A minibinder for a Methylobacterium DUF3658 protein

The target was a DUF3658 domain-containing protein from an unclassified Methylobacterium, possibly a single domain of the full protein.

Target sequence: MDQPVAMSIADVSVAAMIDDEIMRAAKERWQKVAMITAIIIHANLRRGINDTAIAERIKLLVSLGKLEVQGNLDRMRYSEVRLPPR

The site lay along a helix and its neighbouring loops, and the binder was a 64-residue helical miniprotein.

Starting design: MTEEDRERLLKIIIEQQGGDPEAARELLSGLDPEDLKTFLRILLAPEPNDDDPADVLVRRVLAQ

Predicted structure:
């Protein structure tokens, strides 16, 4: 066994939906990560999405270059993201 | 929680986290108490020893 444990199909679908929500909420202006997180949770109150899951997806999107970041992503109230300038 | 407290929290959220005032108002609208606490923890988690009136209010609401 030299492969990591794979995410379930349901987990992959939730992750993709969270990514889509993040990219829809992001703008070219800087926004606090905590505010984006709250907006997504509010829009999805009955789906059980928590702030930790959203934060992990934001970190991934930043690592892939899909979002720019300033501040420390481990401190969502003190970090900001935006869509990369074209 | 009183309506006055809700308006004070809204002002604090806008001041500290920024964003569109209408979006912030919507976040606090119609929430049950546990959802409100969830949003306050995400947006405003106070420093334990801070005497700032905003932090005192947030701690009081979270303790209810």
């Amino acid at each position: 066994m030299d492969q990591p444990v794979a995410m379930s199909i349901a987990d992959v679908s939730v992750a993709a939906m969270i990514d889509d929500e993040i990219m829809r909420a992001a703008k070219e202006r800087w926004q606090k990560v905590a505010m984006i997180t709250a907006i997504i949770i509010h829009a999805n109150l009955r789906r059980g999405i928590n702030d930790t899951a959203i934060a992990e997806r934001i970190k991934l999107l930043v690592s892939l270059g899909k979002l720019e970041v300033q501040g420390n992503l481990d401190r969502m109230r003190y970090s900001e993201v935006r869509l990369p300038p074209r | 929680m009183t309506e006055e407290d809700r308006e004070r929290l809204l002002k604090i959220i806008i001041e500290q986290q920024g964003g569109d005032p209408e979006a912030a108002r919507e976040l606090l609208s119609g929430l049950d108490p546990e959802d409100l606490k969830t949003f306050l923890r995400i947006l405003l988690a106070p420093e334990p020893n801070d005497d700032d009136p905003a932090d005192v209010l947030v701690r009081r609401v979270l303790a209810q």

On the target, A34, M35, T37, A38, I39, I41 and H42 formed a largely hydrophobic helical surface, bordered by K32, L45, R46, D51, M76 and R77. All structures and outcomes here were computed rather than measured, and real binding may differ. Each trial was made on, and compared with, the best design so far, called the reference.

1. The first mutation was A to P at position 45, a binder loop residue whose backbone hydrogen-bonded to target R77. It was predicted to diminish binding sharply, and the variant could not be placed reliably on the target. Proline restricts the backbone and lacks an amide hydrogen, so it probably distorted the loop beside R77.

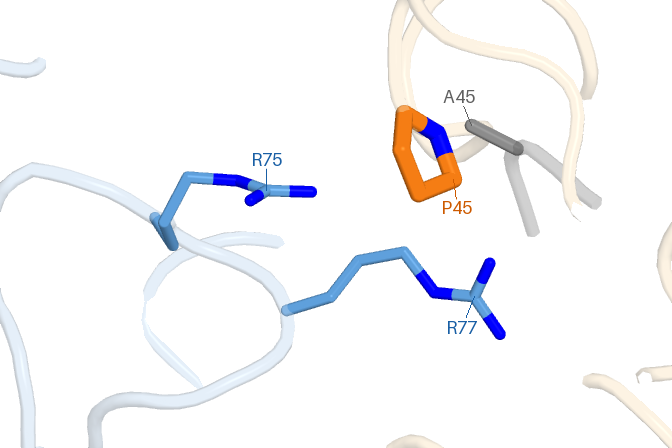
A to P at position 45, with the old side chain in gray, the new one in orange, and target R75 and R77 in blue. These views use one predicted model apiece and draw its polar contacts as dashes; the text follows the consensus of the predictions, so the two can differ.

2. In binder helix 1, Q to H at position 17 replaced a glutamine that lay against target K32 and R77 and hydrogen-bonded to the R77 backbone. Predicted binding diminished. Histidine touched only target M35, and new contacts from binder L27 to target M35 and binder D35 to target L45 did not compensate. The ring probably could not reproduce the reach and geometry of the glutamine amide.

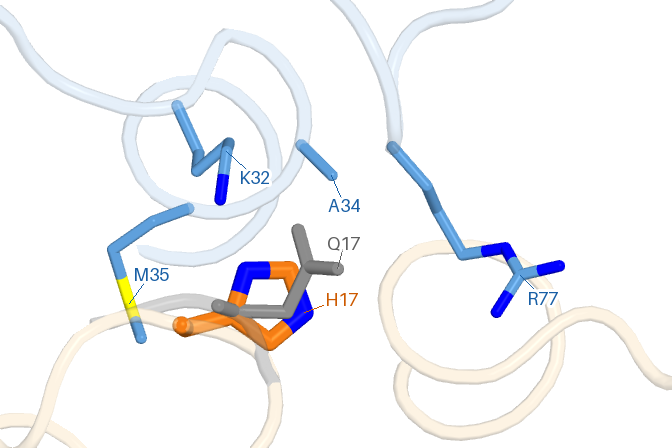
Q to H at position 17, with target K32, A34, M35 and R77.

3. L to W at position 44 enlarged a residue of binder helix 3 that only grazed target R77. This was predicted to diminish binding greatly, leaving no dependable model of the complex. So faint a contact does not explain the loss, but the bulky indole may have disturbed the binder's own packing.

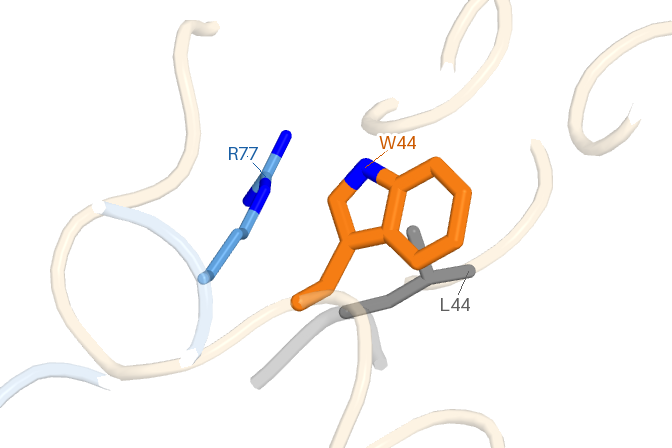
L to W at position 44, beside target R77.

4. Also in helix 3, I to Q at position 42 changed a side chain that rested on target A34, T37 and D51. Expected binding diminished steeply, and no convincing arrangement of the two proteins emerged. The likely cost was burying a polar amide against a mostly nonpolar surface.

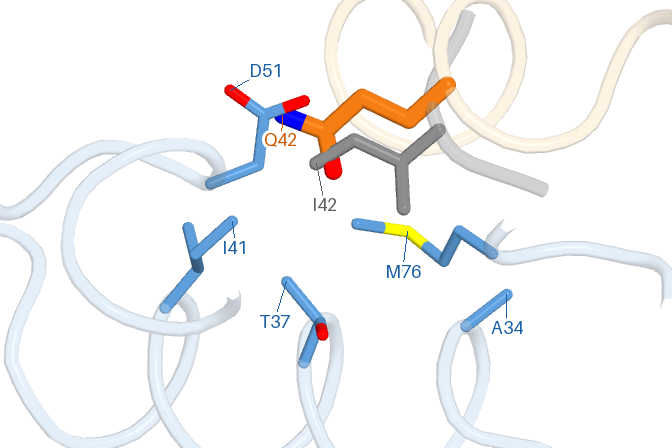
I to Q at position 42, among target A34, T37, I41, D51 and M76.

5. F to I at position 39 exchanged an aromatic ring in binder helix 3 that contacted target A38, I41, H42 and L45. The mutation was predicted to boost binding strongly, and this variant became the reference. Isoleucine kept those contacts except L45. Binder L27 gained target M35, while binder L31 and the S29 backbone engaged target H42. Binder L43 lost target A34, and binder A45 lost its hydrogen bond to target R77. The smaller side chain plausibly let helix 2 and the following loop settle closer to the target.

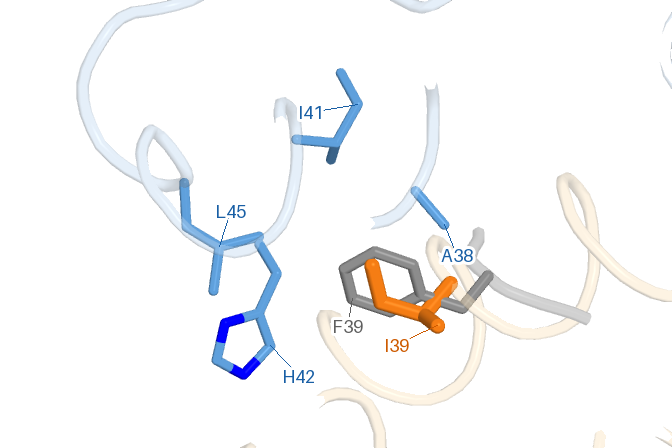
F to I at position 39, facing target A38, I41, H42 and L45.

6. With binder I39 carried forward, L to Q at position 44 put a polar group where leucine had brushed target R77. Computed binding was greatly diminished, with no trustworthy placement of the binder. Since tryptophan had fared similarly, leucine's size and hydrophobicity may both have been needed to support the binder's fold.

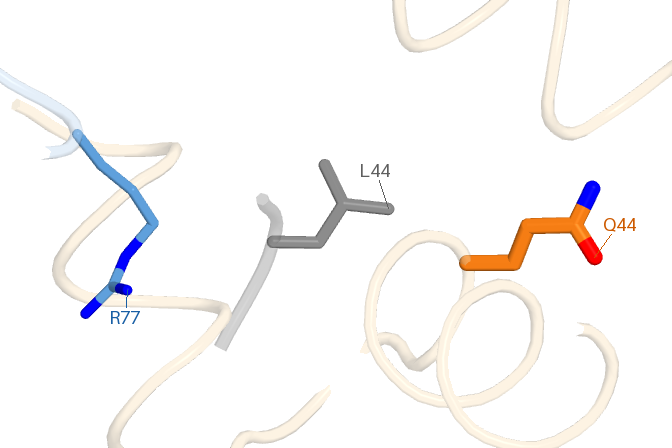
L to Q at position 44, overlaid on the earlier design's pose near target R77.

7. L to F at position 27 altered a residue of binder helix 2 nestled among target M35, A38, I39 and H42. It was predicted to diminish binding severely, and the modelled complex became uncertain. Phenylalanine is also hydrophobic, so the trouble was probably shape, with a rigid ring crowding a space that suited leucine.

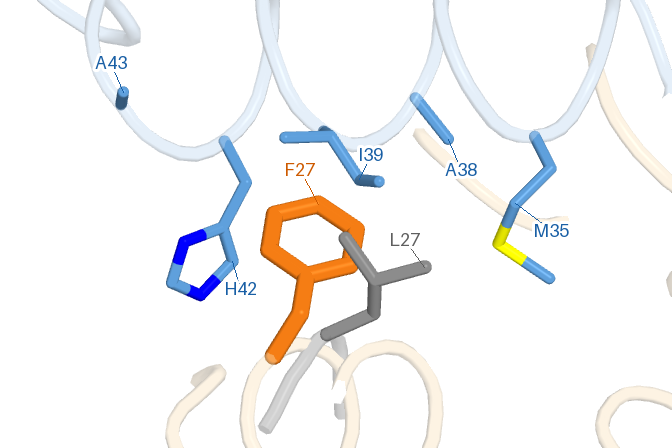
L to F at position 27, overlaid on the earlier design's pose with target M35, A38, I39, H42 and A43.

8. Q to D at position 17 shortened the side chain that met target K32 and R77 and bonded to the R77 backbone. Predicted binding diminished sharply. Aspartate, like histidine, contacted only target M35, although binder A45 regained its backbone hydrogen bond to target R77. An acid might seem suited to such basic neighbours, but aspartate is shorter and cannot donate a hydrogen bond as glutamine does, which probably mattered more.

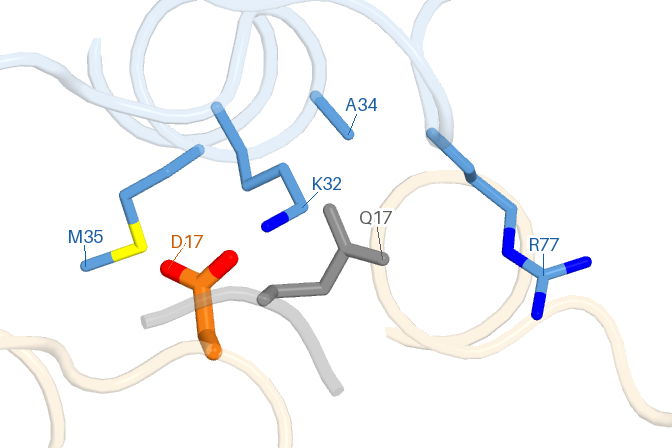
Q to D at position 17, with target K32, A34, M35 and R77.

9. The next trial swapped isomers, I to L at position 42. In the reference, this isoleucine touched target A34, T37, A38, I41 and D51, and its backbone hydrogen-bonded to target R77. The swap was predicted to diminish binding. Leucine retained everything except A34, which binder L43 picked up. The loss was milder than with glutamine, suggesting that hydrophobicity came first here and that isoleucine's branching refined the fit.

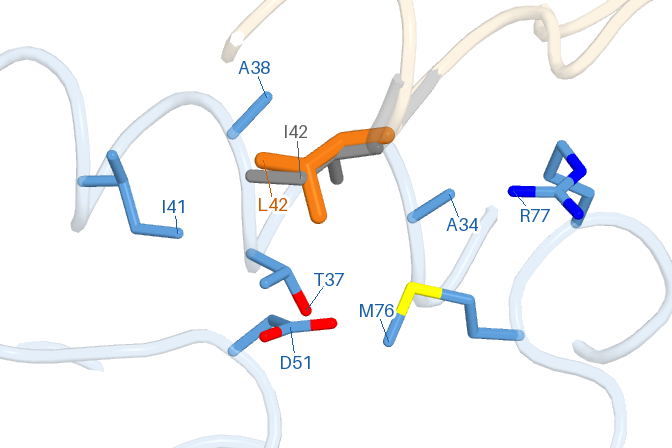
I to L at position 42, with target A34, T37, A38, I41, D51, M76 and R77.

10. L to Q at position 43 replaced a leucine of binder helix 3 that covered target M35 and A38. Modelled binding diminished greatly, and the binder found no well-defined position. Methionine and alanine side chains offer an amide little in return for the water it sheds, so this patch probably required a nonpolar partner.

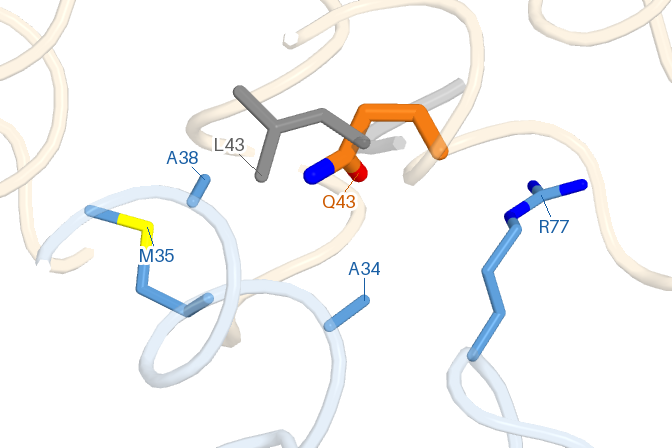
L to Q at position 43, near target A34, M35, A38 and R77.

11. L to G at position 36 removed a side chain in binder helix 3 that made no consistent target contact. It was predicted to diminish binding drastically, and no reliable complex resulted. The interface contacts offer no explanation. Glycine favors helices poorly and can leave a cavity, so the binder's fold may have suffered.

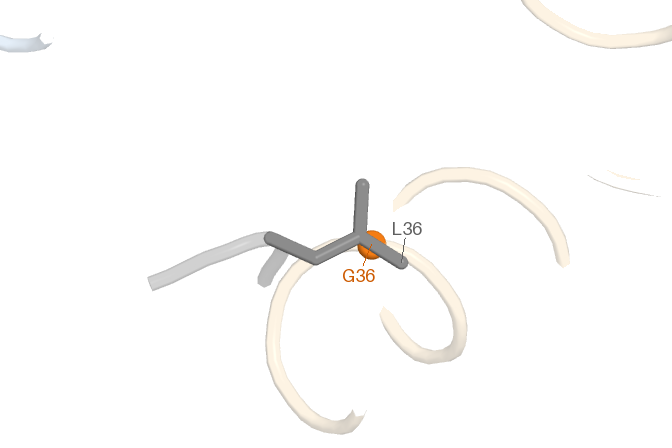
L to G at position 36, overlaid on the earlier design's pose, with no target residue close enough to draw.

12. A to Y at position 45 introduced a large ring where the binder's loop alanine leaned on target R77. Expected binding was much diminished. Tyrosine made a backbone hydrogen bond to R77 in place of that packing, and binder Q17 lost its bond to the R77 backbone. Together with proline, this suggested that the loop needed a small, unconstraining residue to accommodate the target arginine.

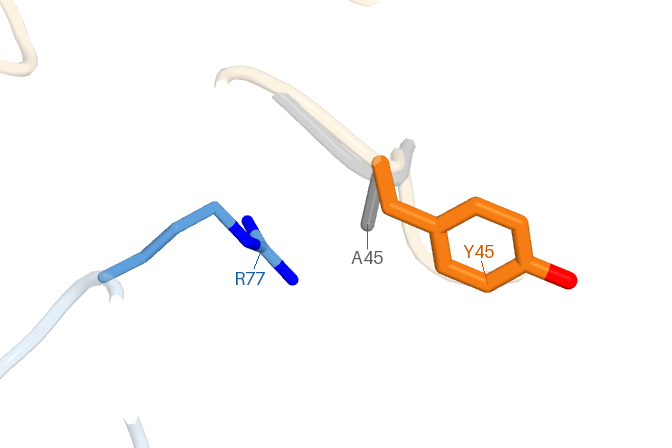
A to Y at position 45, beside target R77.

13. Q to R at position 16 added positive charge to binder helix 1, where glutamine had made only glancing contact with target K32. The mutation was predicted to boost binding and joined I39 in the new reference. Arginine also merely skimmed K32, so the contacts do not account for the gain. It may have steadied the helix or interacted favorably with the binder's many acidic residues.

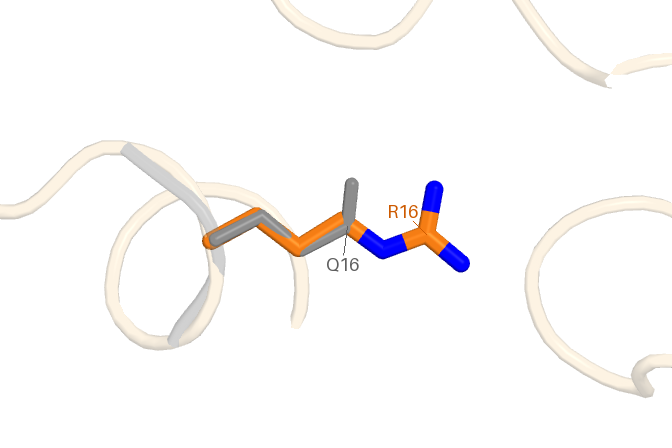
Q to R at position 16, with no target residue close enough to draw.

14. Q to F at position 17 put an aromatic ring in place of the amide that still met target K32 and R77 and bonded to the R77 backbone. Predicted binding diminished steeply. Phenylalanine lay against target K32, A34 and M35 but left R77, and binder I39 lost target A38. Histidine, aspartate and phenylalanine had all given up R77, pointing to glutamine's hydrogen bond as the likely requirement.

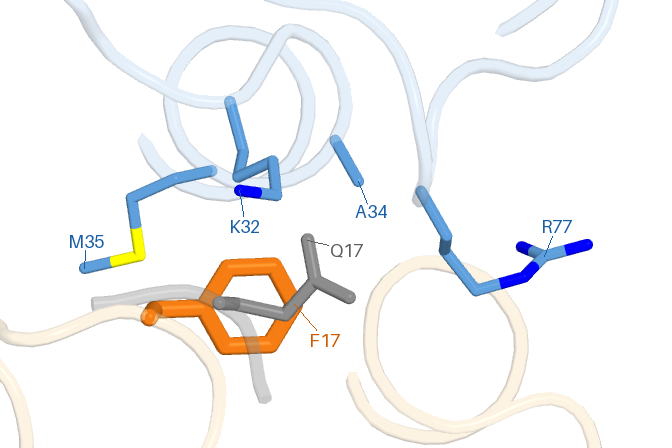
Q to F at position 17, with target K32, A34, M35 and R77.

15. R to D at position 16 reversed the charge of a residue that scarcely reached target K32. This was predicted to diminish binding greatly. Aspartate formed a salt bridge with target R77, the binder L44 backbone bonded to that arginine too, and binder Q17 gained target M35. However, Q17 lost both its packing and its hydrogen bond with R77, and the binder R41 backbone lost its bond there as well. The salt bridge apparently drew R77 out of a more favorable arrangement.

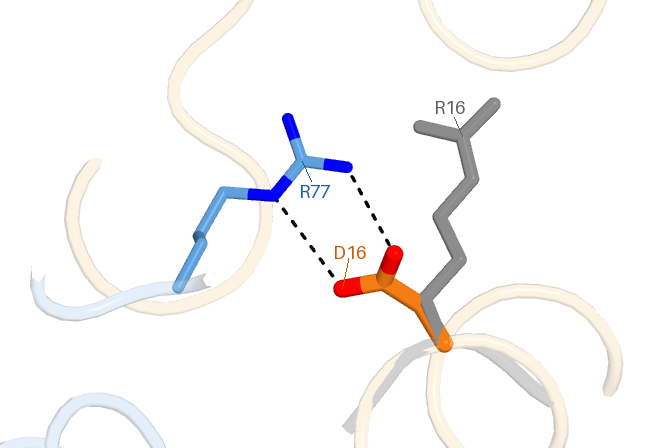
R to D at position 16, with target R77.

16. In binder helix 2, E to T at position 26 changed a residue whose backbone hydrogen-bonded to target H42. Computed binding was essentially unchanged, and the reference kept glutamate. Threonine made the same bond, presumably because a main-chain interaction depended little on the side chain.

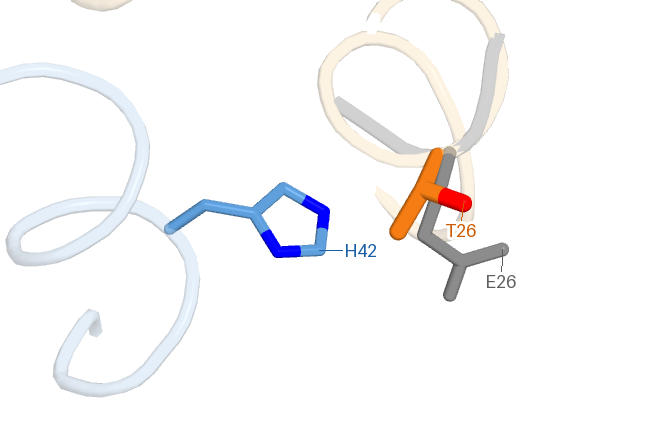
E to T at position 26, beside target H42.

17. L to R at position 31 placed a charge in the binder loop where leucine rested against target H42. Predicted binding stayed about level, and the mutation was not carried forward. Arginine had no persistent target contact, and the binder S29 backbone lost its bond to H42. These peripheral contacts seemingly contributed little, or their loss was offset in a way the contacts did not show.

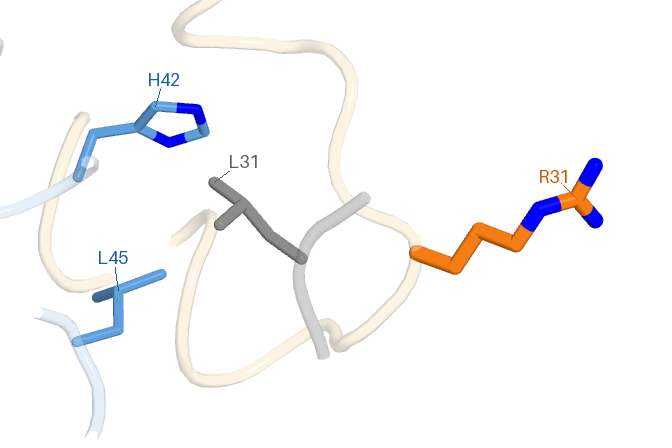
L to R at position 31, with target H42 and L45.

The best design combined F to I at position 39 with Q to R at position 16. It was predicted to bind far better than the start, with a confidently modelled interface.

Final design: MTEEDRERLLKIIIERQGGDPEAARELLSGLDPEDLKTILRILLAPEPNDDDPADVLVRRVLAQ

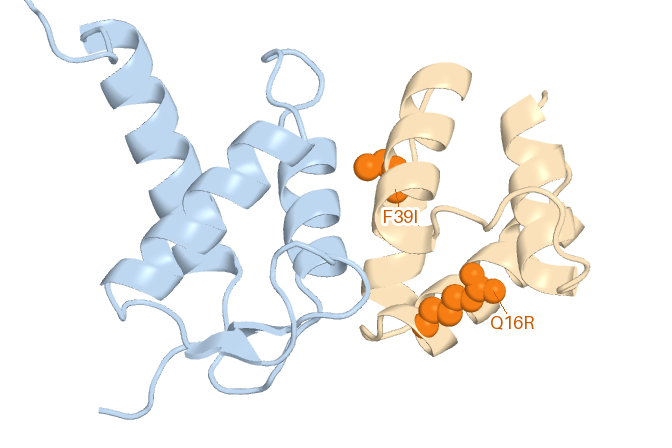
The final complex, with the target in pale blue, the binder in pale orange, and the changed binder side chains R16 and I39 as orange spheres.

The predictions favored aliphatic side chains against the target helix, namely binder L27, I39, I42 and L43. Aromatic rings at 27 and 39 and glutamine at 42 and 43 fared much worse, and even leucine fell short at 42. Around target R77, they favored binder Q17 for its hydrogen bond, a small alanine at 45, and arginine rather than aspartate at 16. Binder L36 and L44 were best retained despite little or no target contact, probably to support the fold, whereas positions 26 and 31 tolerated the substitutions tried. Binder D35 formed a salt bridge with target R46 in the final model, though no trial tested its worth. Overall, the predictions favored a snug hydrophobic fit to the helix and penalized mutations that broke the link from binder Q17 to target R77, even when they made new contacts.